Shaping a minibinder against a Leifsonia flavin reductase

An arginine on a surface loop marks the binding site on this target, a flavin reductase family protein from Leifsonia. Its long side chain offers a surface to pack against, and both its charged tip and its backbone can form hydrogen bonds. Nearby, short helices present alanines, valines and glutamates. The binder is a helical miniprotein of 74 residues. All structures and binding effects described here are computed, and none has been measured.

Target sequence: MKAVRPLAEERLSPANGVTHVAVRPKVLYTGTPVFLVATENDEGTFNLAPASSYWALGQMMVLGIESDGQTIENLTRRADLTVNFASPELWSAVEVLAEVTGRNVVPDAKADRYRYVRDKFALAGLHPEASDLVVPPRVAECALQLEARARRLTTGIEPGYVIVEAEVVRVHADPRLLVDGTDRIDPQQWNPIIFSFRQYFQLGASLGARGSGEVDTVESDGPEAATTPGGAQ

Starting binder sequence: GLSDDQIDELYEEFNRPQFAEYNMEFPAVLVERMRALGLSYSQLSNDQIEQIFREFLEANGLGEEFEEMLEKVR

Modelled complex:
């Protein structure tokens, strides 16, 4: 009969050397792709705003958008939008847009310094392209562009965000992103900006693919089930 | 100095195809200058924005083109 030491001792340290302290970080943006949302203003011009809270399942996407900005104001009245994924060379354009669109909920001391910008595309050095199925334009410089329609807006439990469930109705991709002769995005060519803890990163080297043993060449008729939470590679 | 509308027009002029080599580069210059001044974009004056445009275009040999842009928006 072997004696068993109390579990409260050090027997459960992981082999990879992970240890923990309890913390209270103010920022929990752990890493999601940056995208630019185009929406239609009441006067028929277009707003362009950066965001990074994104996930998708099948042809539906779910966005987390700040509640008191022009994007949500527009989507409350008009469901059409485009979602345009920014590659790393566009990070300064994204940052400039964030400085002017990141918030109607600005502390009172900053409210008198809010600057209205009529043409967000020109401000960012970006160019609109007409969409096929929705009213707002796509962003010409973004290699992956989604035309979409908002189907549901849900006010968040905490103040400051709205959950937008949108149906993707058209996908445009730079041919350089595609596996030759197909409609499939080559994950080795996909390199979005990742917004992580308020910094801009790009993807690192591939770690491998989800294993199946063989590659399916025919997609089923149904929506693709989620296979990996948390984002693109 | 330029009005808010004239600043908007300056950006629109700069976003024309004749500046294609430069207009996507300008945001990086703008971010650098905002950080050097310790100001957000909303805190820049119109005179500061004009000066940032001038310095960028002059550094790229486009000083005369900038003056033409100013003539168009004034």

In the starting model, that arginine, R115, meets binder residues Y41, S42 and L44 in a loop, along with N46 in helix 3. Binder helix 1 runs past target residues R118, A122 and H127, while helix 2 lies against the target helix bearing S92, E95, V96 and E99. Each trial mutates the parent, meaning the best design so far, and is judged against it.

Trial 1 combines R35E with Y41V, and predicted binding is greatly reduced. In the parent, R35 in helix 2 forms salt bridges with target E95 and E99. Y41 rests against target V100, R115 and L123, and its backbone hydrogen bonds to E99. The variant cannot be placed reliably on the target. A glutamate facing acidic residues and a valine too short to replace an aromatic ring are both plausible causes, and the trial does not separate them.

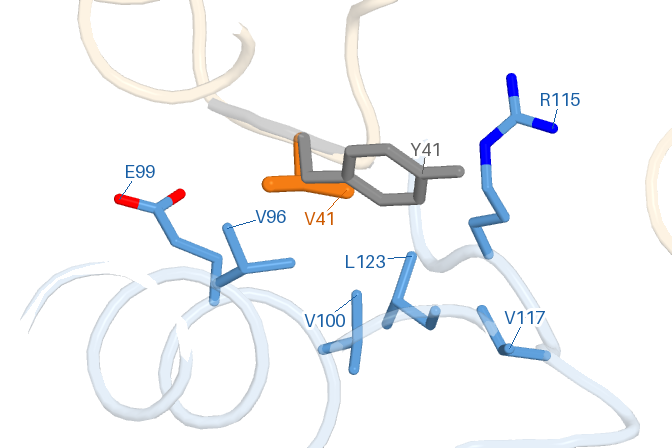
Y41V is overlaid on the parent's pose near target E99, V100, R115 and L123, with the old side chain in gray, the new one in orange and target residues in blue. Throughout, dashed lines are the polar contacts of just the one model drawn; the description keeps to bonds found in a majority of the models.

Trial 2, with N15I and S45Q, scores far below the parent. N15 in helix 1 lies against target A122 and H127 and hydrogen bonds to H127 and the backbone of L126, whereas binder loop residue S45 only grazes target R115. No dependable binding arrangement emerges for the variant. The isoleucine side chain cannot form hydrogen bonds, which makes it the likelier cause, although S45Q may contribute.

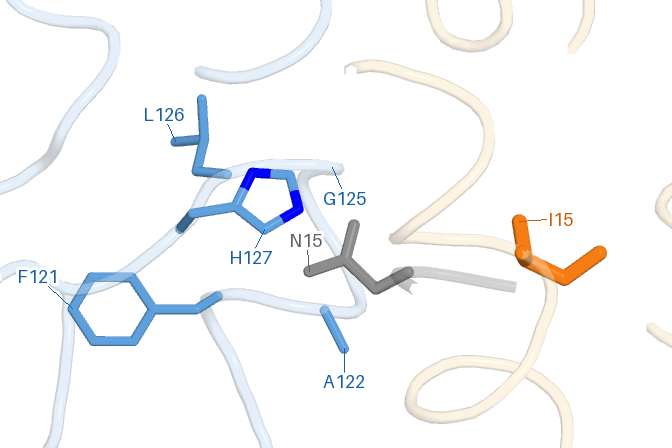
N15I is superimposed on the parent's pose beside target A122, L126 and H127.

Trial 3 pairs D8N with I49Y and gives a poorer predicted binder. D8 in helix 1 has a salt bridge to target R118. The neutral asparagine gives this up, but stays against R118 and hydrogen bonds to the backbone of target Y116 and R118. In helix 3, I49 brushes target R115, while the tyrosine finds no lasting contact. Either the lost charge or the bulky new ring could account for the decline.

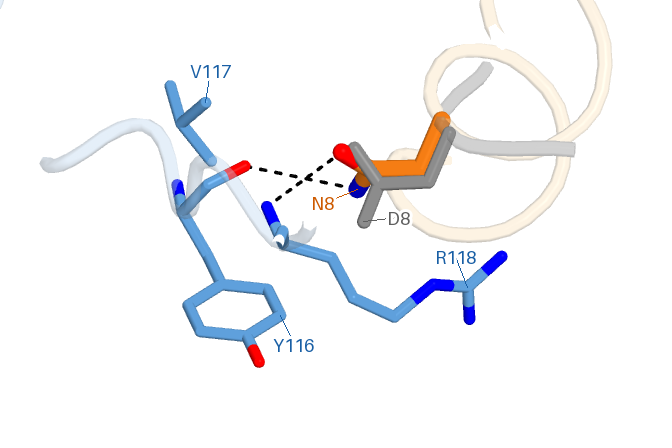
D8N appears with target Y116, V117 and R118.

In trial 4, E12L leaves predicted binding essentially unchanged. E12 in helix 1 has a mixed setting, forming a salt bridge with target R118 while lying near the like charge of D119. Leucine removes both effects and packs against D119, and new salt bridges join binder D4 to target R115 and binder E9 to target R118. Gains and losses appear to cancel, and the mutation is not kept.

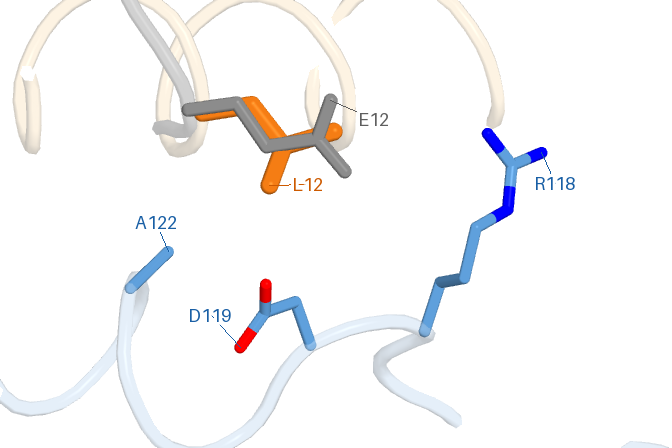
E12L is shown beside target R118, D119 and A122.

Trial 5 introduces P27E and Y41K, and the result is a much poorer predicted binder. P27 in helix 2 sits against the small target residues S92, A93 and A124, where a charged glutamate may be hard to accommodate. Lysine at binder position 41 removes the ring and would bring positive charge close to target R115. The variant has no trustworthy placement, so both explanations are inferred from the parent.

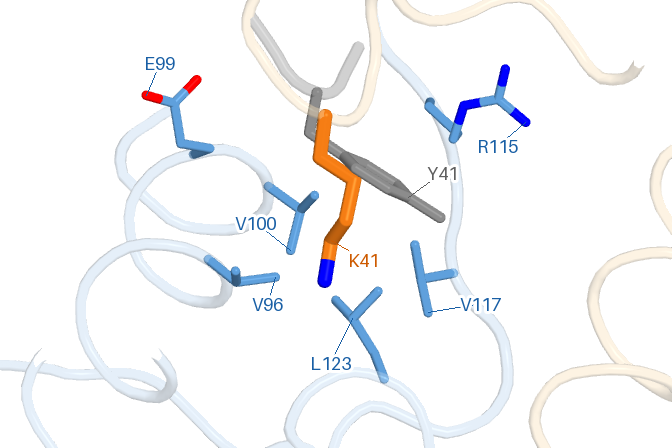
Y41K is laid onto the parent's pose among target E99, V100, R115 and L123.

Trial 6 makes the single mutation A28V, which sharply reduces predicted binding. A28 in helix 2 has only a glancing contact with target S92, yet with valine the model no longer settles on a clear complex. So light a contact does not explain the loss. A branched side chain may crowd the approach of the helix, or may suit the helix itself less well than alanine.

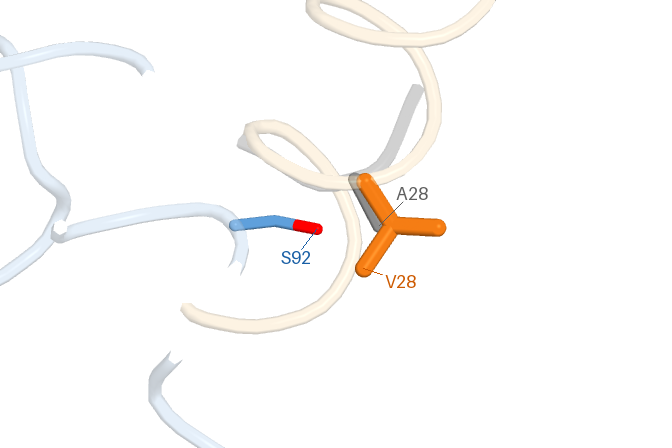
A28V is shown next to target S92.

With E12N and S40E, trial 7 scores below the parent. N12 loses the salt bridge to target R118 and scarcely reaches D119 and A122. In the binder loop, S40 only skims target E99, whereas E40 packs against target R103 and forms a salt bridge with it. A new ion pair evidently does not guarantee a better design, though the cost cannot be assigned to either mutation.

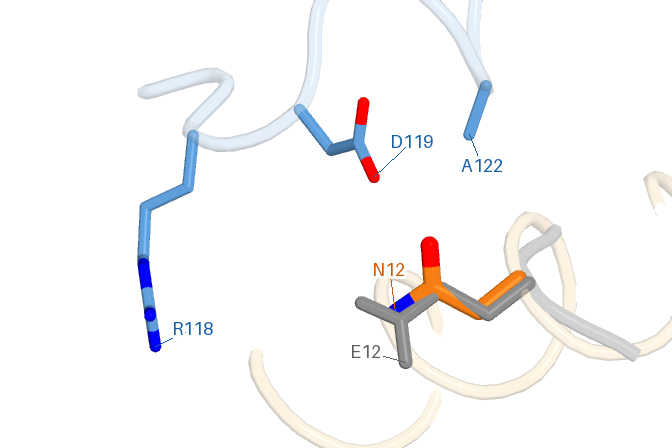
E12N appears alongside target R118, D119 and A122.

Trial 8 tests N15Y, and predicted binding is greatly reduced. The variant cannot be positioned with confidence. Tyrosine can form hydrogen bonds, but it is probably too long and bulky to reproduce those that asparagine makes with target H127 and the L126 backbone. As the only mutation present, it shows that binder position 15 is sensitive in its own right.

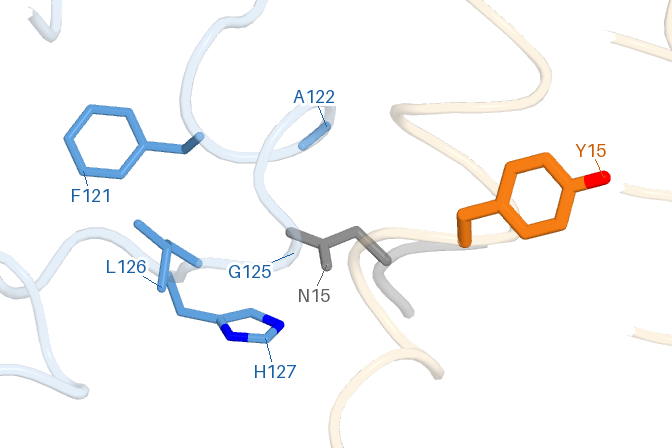
N15Y is overlaid on the parent's pose near target A122, G125, L126 and H127.

Trial 9 tests D8Q, and predicted binding is improved. Glutamine gives up the aspartate's salt bridge to target R118, but still lies against that residue and now packs on V117 too. Its extra methylene group probably provides the reach to fit along this target loop, a fit that seems worth more than the charge. D8Q is carried forward into the new parent.

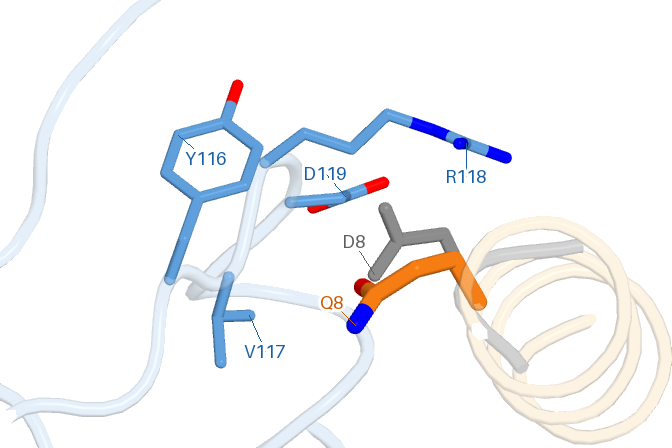
D8Q is shown with target Y116, V117, R118 and D119.

Trial 10 combines E12D with Q43S and scores far below this parent. The shorter aspartate loses the salt bridge to target R118 yet remains close to the negative D119, and binder N15 loses its packing against target G125. Binder loop position 43 has no persistent target contact with either side chain. Repulsion left without a compensating attraction is a reasonable explanation, although an effect of Q43S on the loop cannot be excluded.

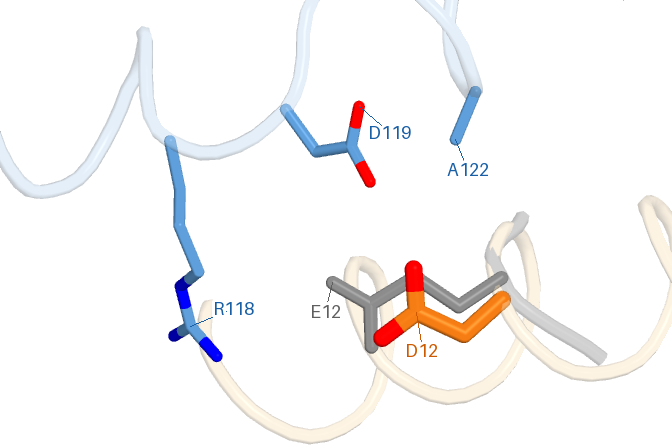
E12D is drawn with target R118, D119 and A122.

Y11K, in trial 11, yields a much poorer predicted binder. Y11 in helix 1 covers target A122 and L123, and the lysine variant has no reliable bound arrangement. These nonpolar side chains are probably better served by a broad aromatic face than by a flexible chain whose charged end needs water.

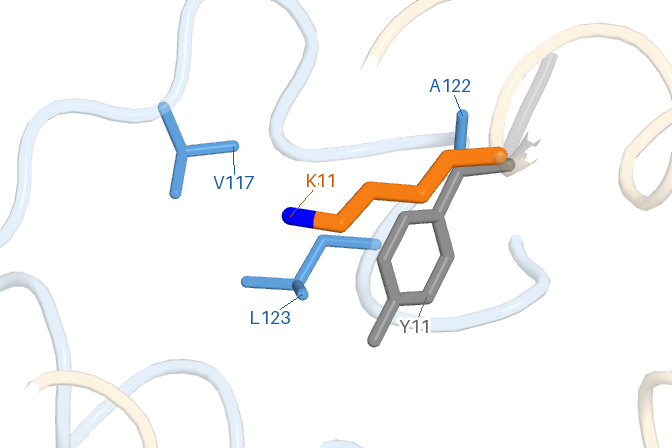
Y11K is superimposed on the parent's pose beside target V117, A122 and L123.

Trial 12 brings together P27L and L44G, and predicted binding is strongly reduced. L27 still meets target A93 and A124 but loses S92. Elsewhere on helix 2, binder M24, L30 and V31 lose their packing against target E141, V96 and E95, respectively. G44 also lacks the backbone hydrogen bond that L44 makes to target R115. The larger residue at 27 may displace the helix while glycine loosens the loop, but their shares are unknown.

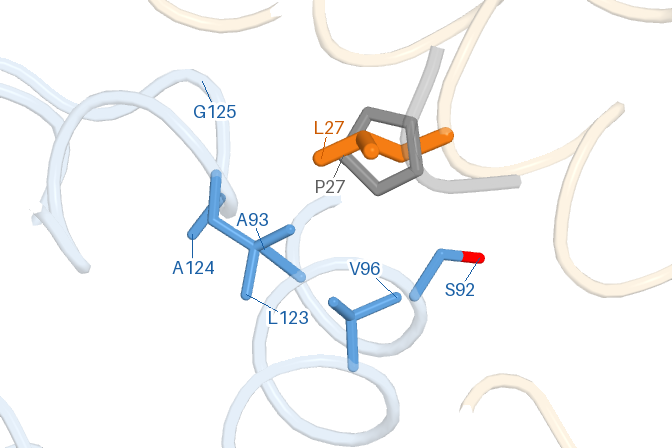
P27L appears among target S92, A93, V96 and A124.

In trial 13, M24Q scores about level with the parent. The helix 2 methionine packs against target L90 and E141, whereas glutamine only brushes G125. Since losing that packing costs nothing evident, it seems to be peripheral. The parent keeps M24.

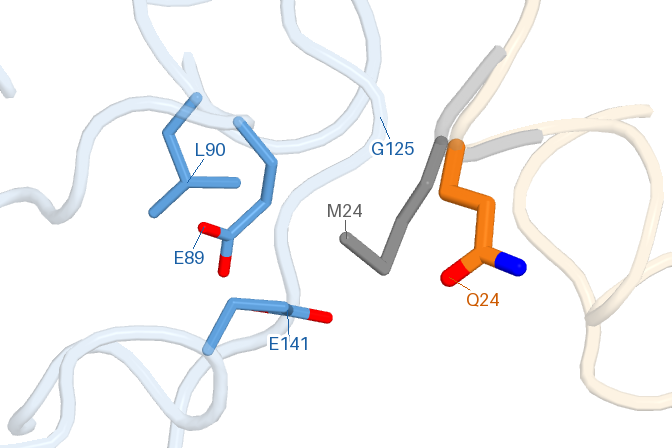
M24Q is shown near target L90, G125 and E141.

Trial 14 introduces A20R and N23S, both in helix 2, and gives a better predicted binder. A20 has no regular contact with the target, but the long arginine reaches H127 and packs against it. Binder position 23 stays in light contact with target G125 and H127, now also brushing A124, and binder M24 comes away from target E141. The added packing on H127 is an attractive explanation, but neither mutation is tested alone. Both join D8Q in the parent.

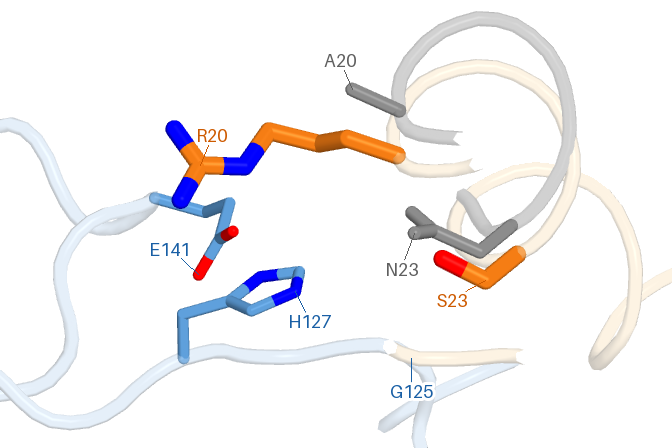
A20R and N23S are drawn with target G125, H127 and E141.

Trial 15, I49R, scores far below the parent. The isoleucine's faint contact with target R115 disappears, as do the hydrogen bonds to R115 from binder N46 and the L44 backbone. Binder Y41 also stops packing against target E99. A positive charge placed near R115 may repel it or disturb the adjoining binder loop, so that a residue at the margin upsets its neighbors' contacts.

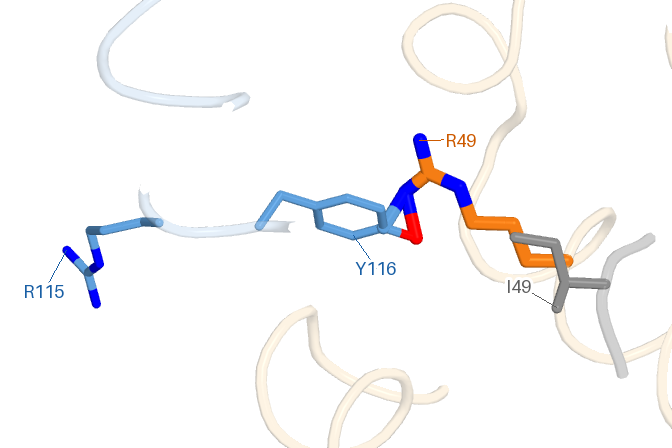
I49R is shown beside target R115 and Y116.

In trial 16, N15Q reduces predicted binding. Glutamine keeps the packing on target A122, G125 and H127 and the hydrogen bond to the L126 backbone, and it adds one to the F121 backbone. However, the hydrogen bonds to H127 are lost, along with the packing of binder Y41 on target E99. The amide apparently suits this site best at the shorter length of asparagine.

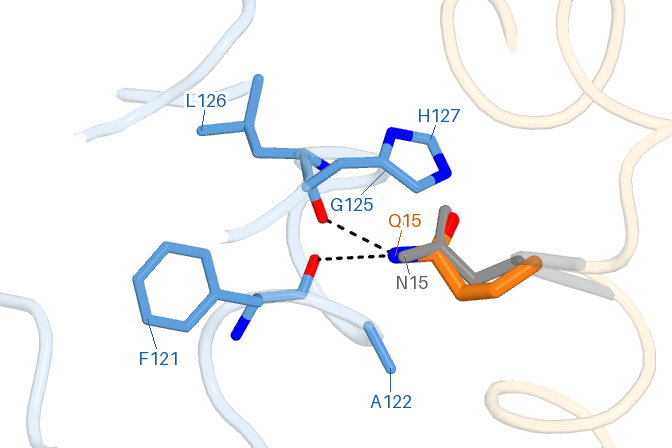
N15Q appears with target F121, A122, G125, L126 and H127.

Trial 17 pairs R35E with L44V, and the variant is a poorer predicted binder. E35 loses the arginine's salt bridge to target E95 and finds no stable partner, while V44 preserves the backbone hydrogen bond to target R115. R115 gains a salt bridge from binder D4 and a hydrogen bond from the Y41 backbone, but Y41 no longer packs on target E99. Charge reversal beside an acidic helix would fit both this result and trial 1, although neither isolates it.

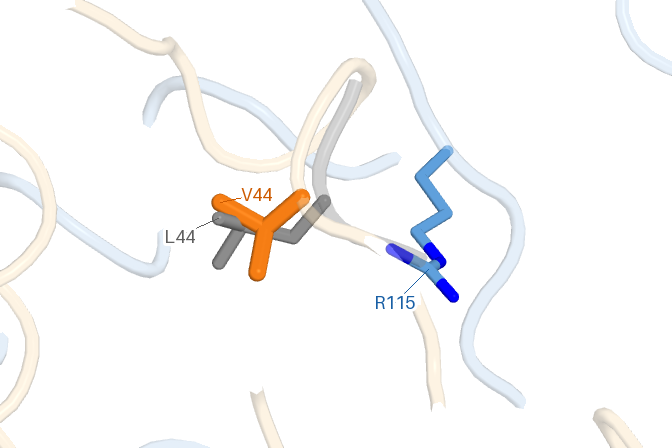
L44V is shown next to target R115.

Trial 18 makes the mutation S40N and scores below the parent. Where serine lightly touches target E99, asparagine hydrogen bonds to the backbone of target D112, as binder S42 now does too. Binder D4 gains a salt bridge with target R115. Meanwhile, binder Q8 and Y41 lose their packing against target V117 and E99, respectively. The new polar contacts may draw the binder away from a better fit.

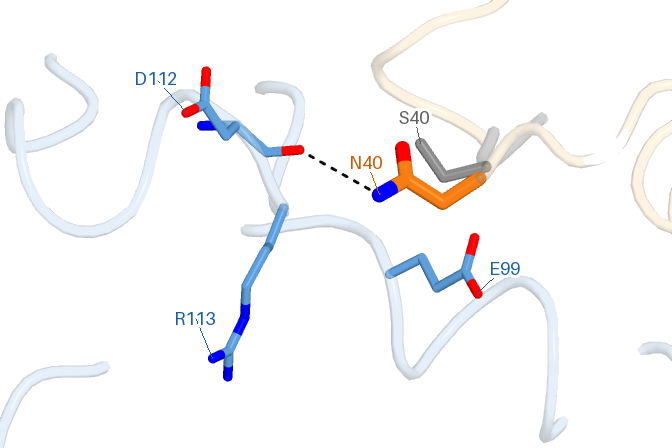
S40N is drawn with target E99, D112 and R113.

The best design overall is the one from trial 14, which carries D8Q, A20R and N23S. It is a far better predicted binder than the starting design, and its interface is modelled with confidence.

Final binder sequence: GLSDDQIQELYEEFNRPQFREYSMEFPAVLVERMRALGLSYSQLSNDQIEQIFREFLEANGLGEEFEEMLEKVR

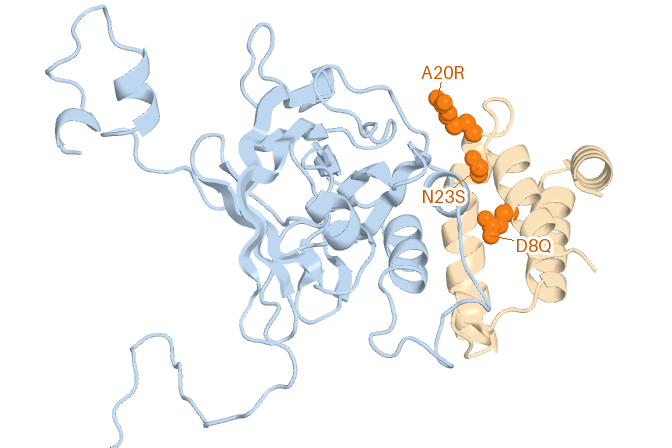
The final complex is shown with the target in pale blue, the binder in pale orange and the side chains changed by D8Q, A20R and N23S as orange spheres.

On binder helix 1, the predictions favor a glutamine at position 8, which in the final model packs on target V117 and R118 and hydrogen bonds to the Y116 and R118 backbone, while binder D5 and E12 pair with the charge of R118. They also favor an aromatic residue at 11 over target A122 and L123, and the short amide of asparagine at 15 beside target L126 and H127. Position 12 accepts glutamate or leucine. On helix 2, R20 and S23 are favored as a pair, and alanine is preferred to valine at 28. Paired mutations suggest, less firmly, keeping the compact P27, a positive residue at 35 facing target E95, and the ring of Y41. Together with the L44 backbone and N46, that ring holds target R115.

The predictions argue against lysine at binder position 11, larger side chains at 15 or 28, and arginine at 49 near target R115. Aspartate at 12 and glutamate at 35, both facing acidic parts of the target, are probably also best avoided, as are new polar contacts from position 40 that come at the expense of existing packing.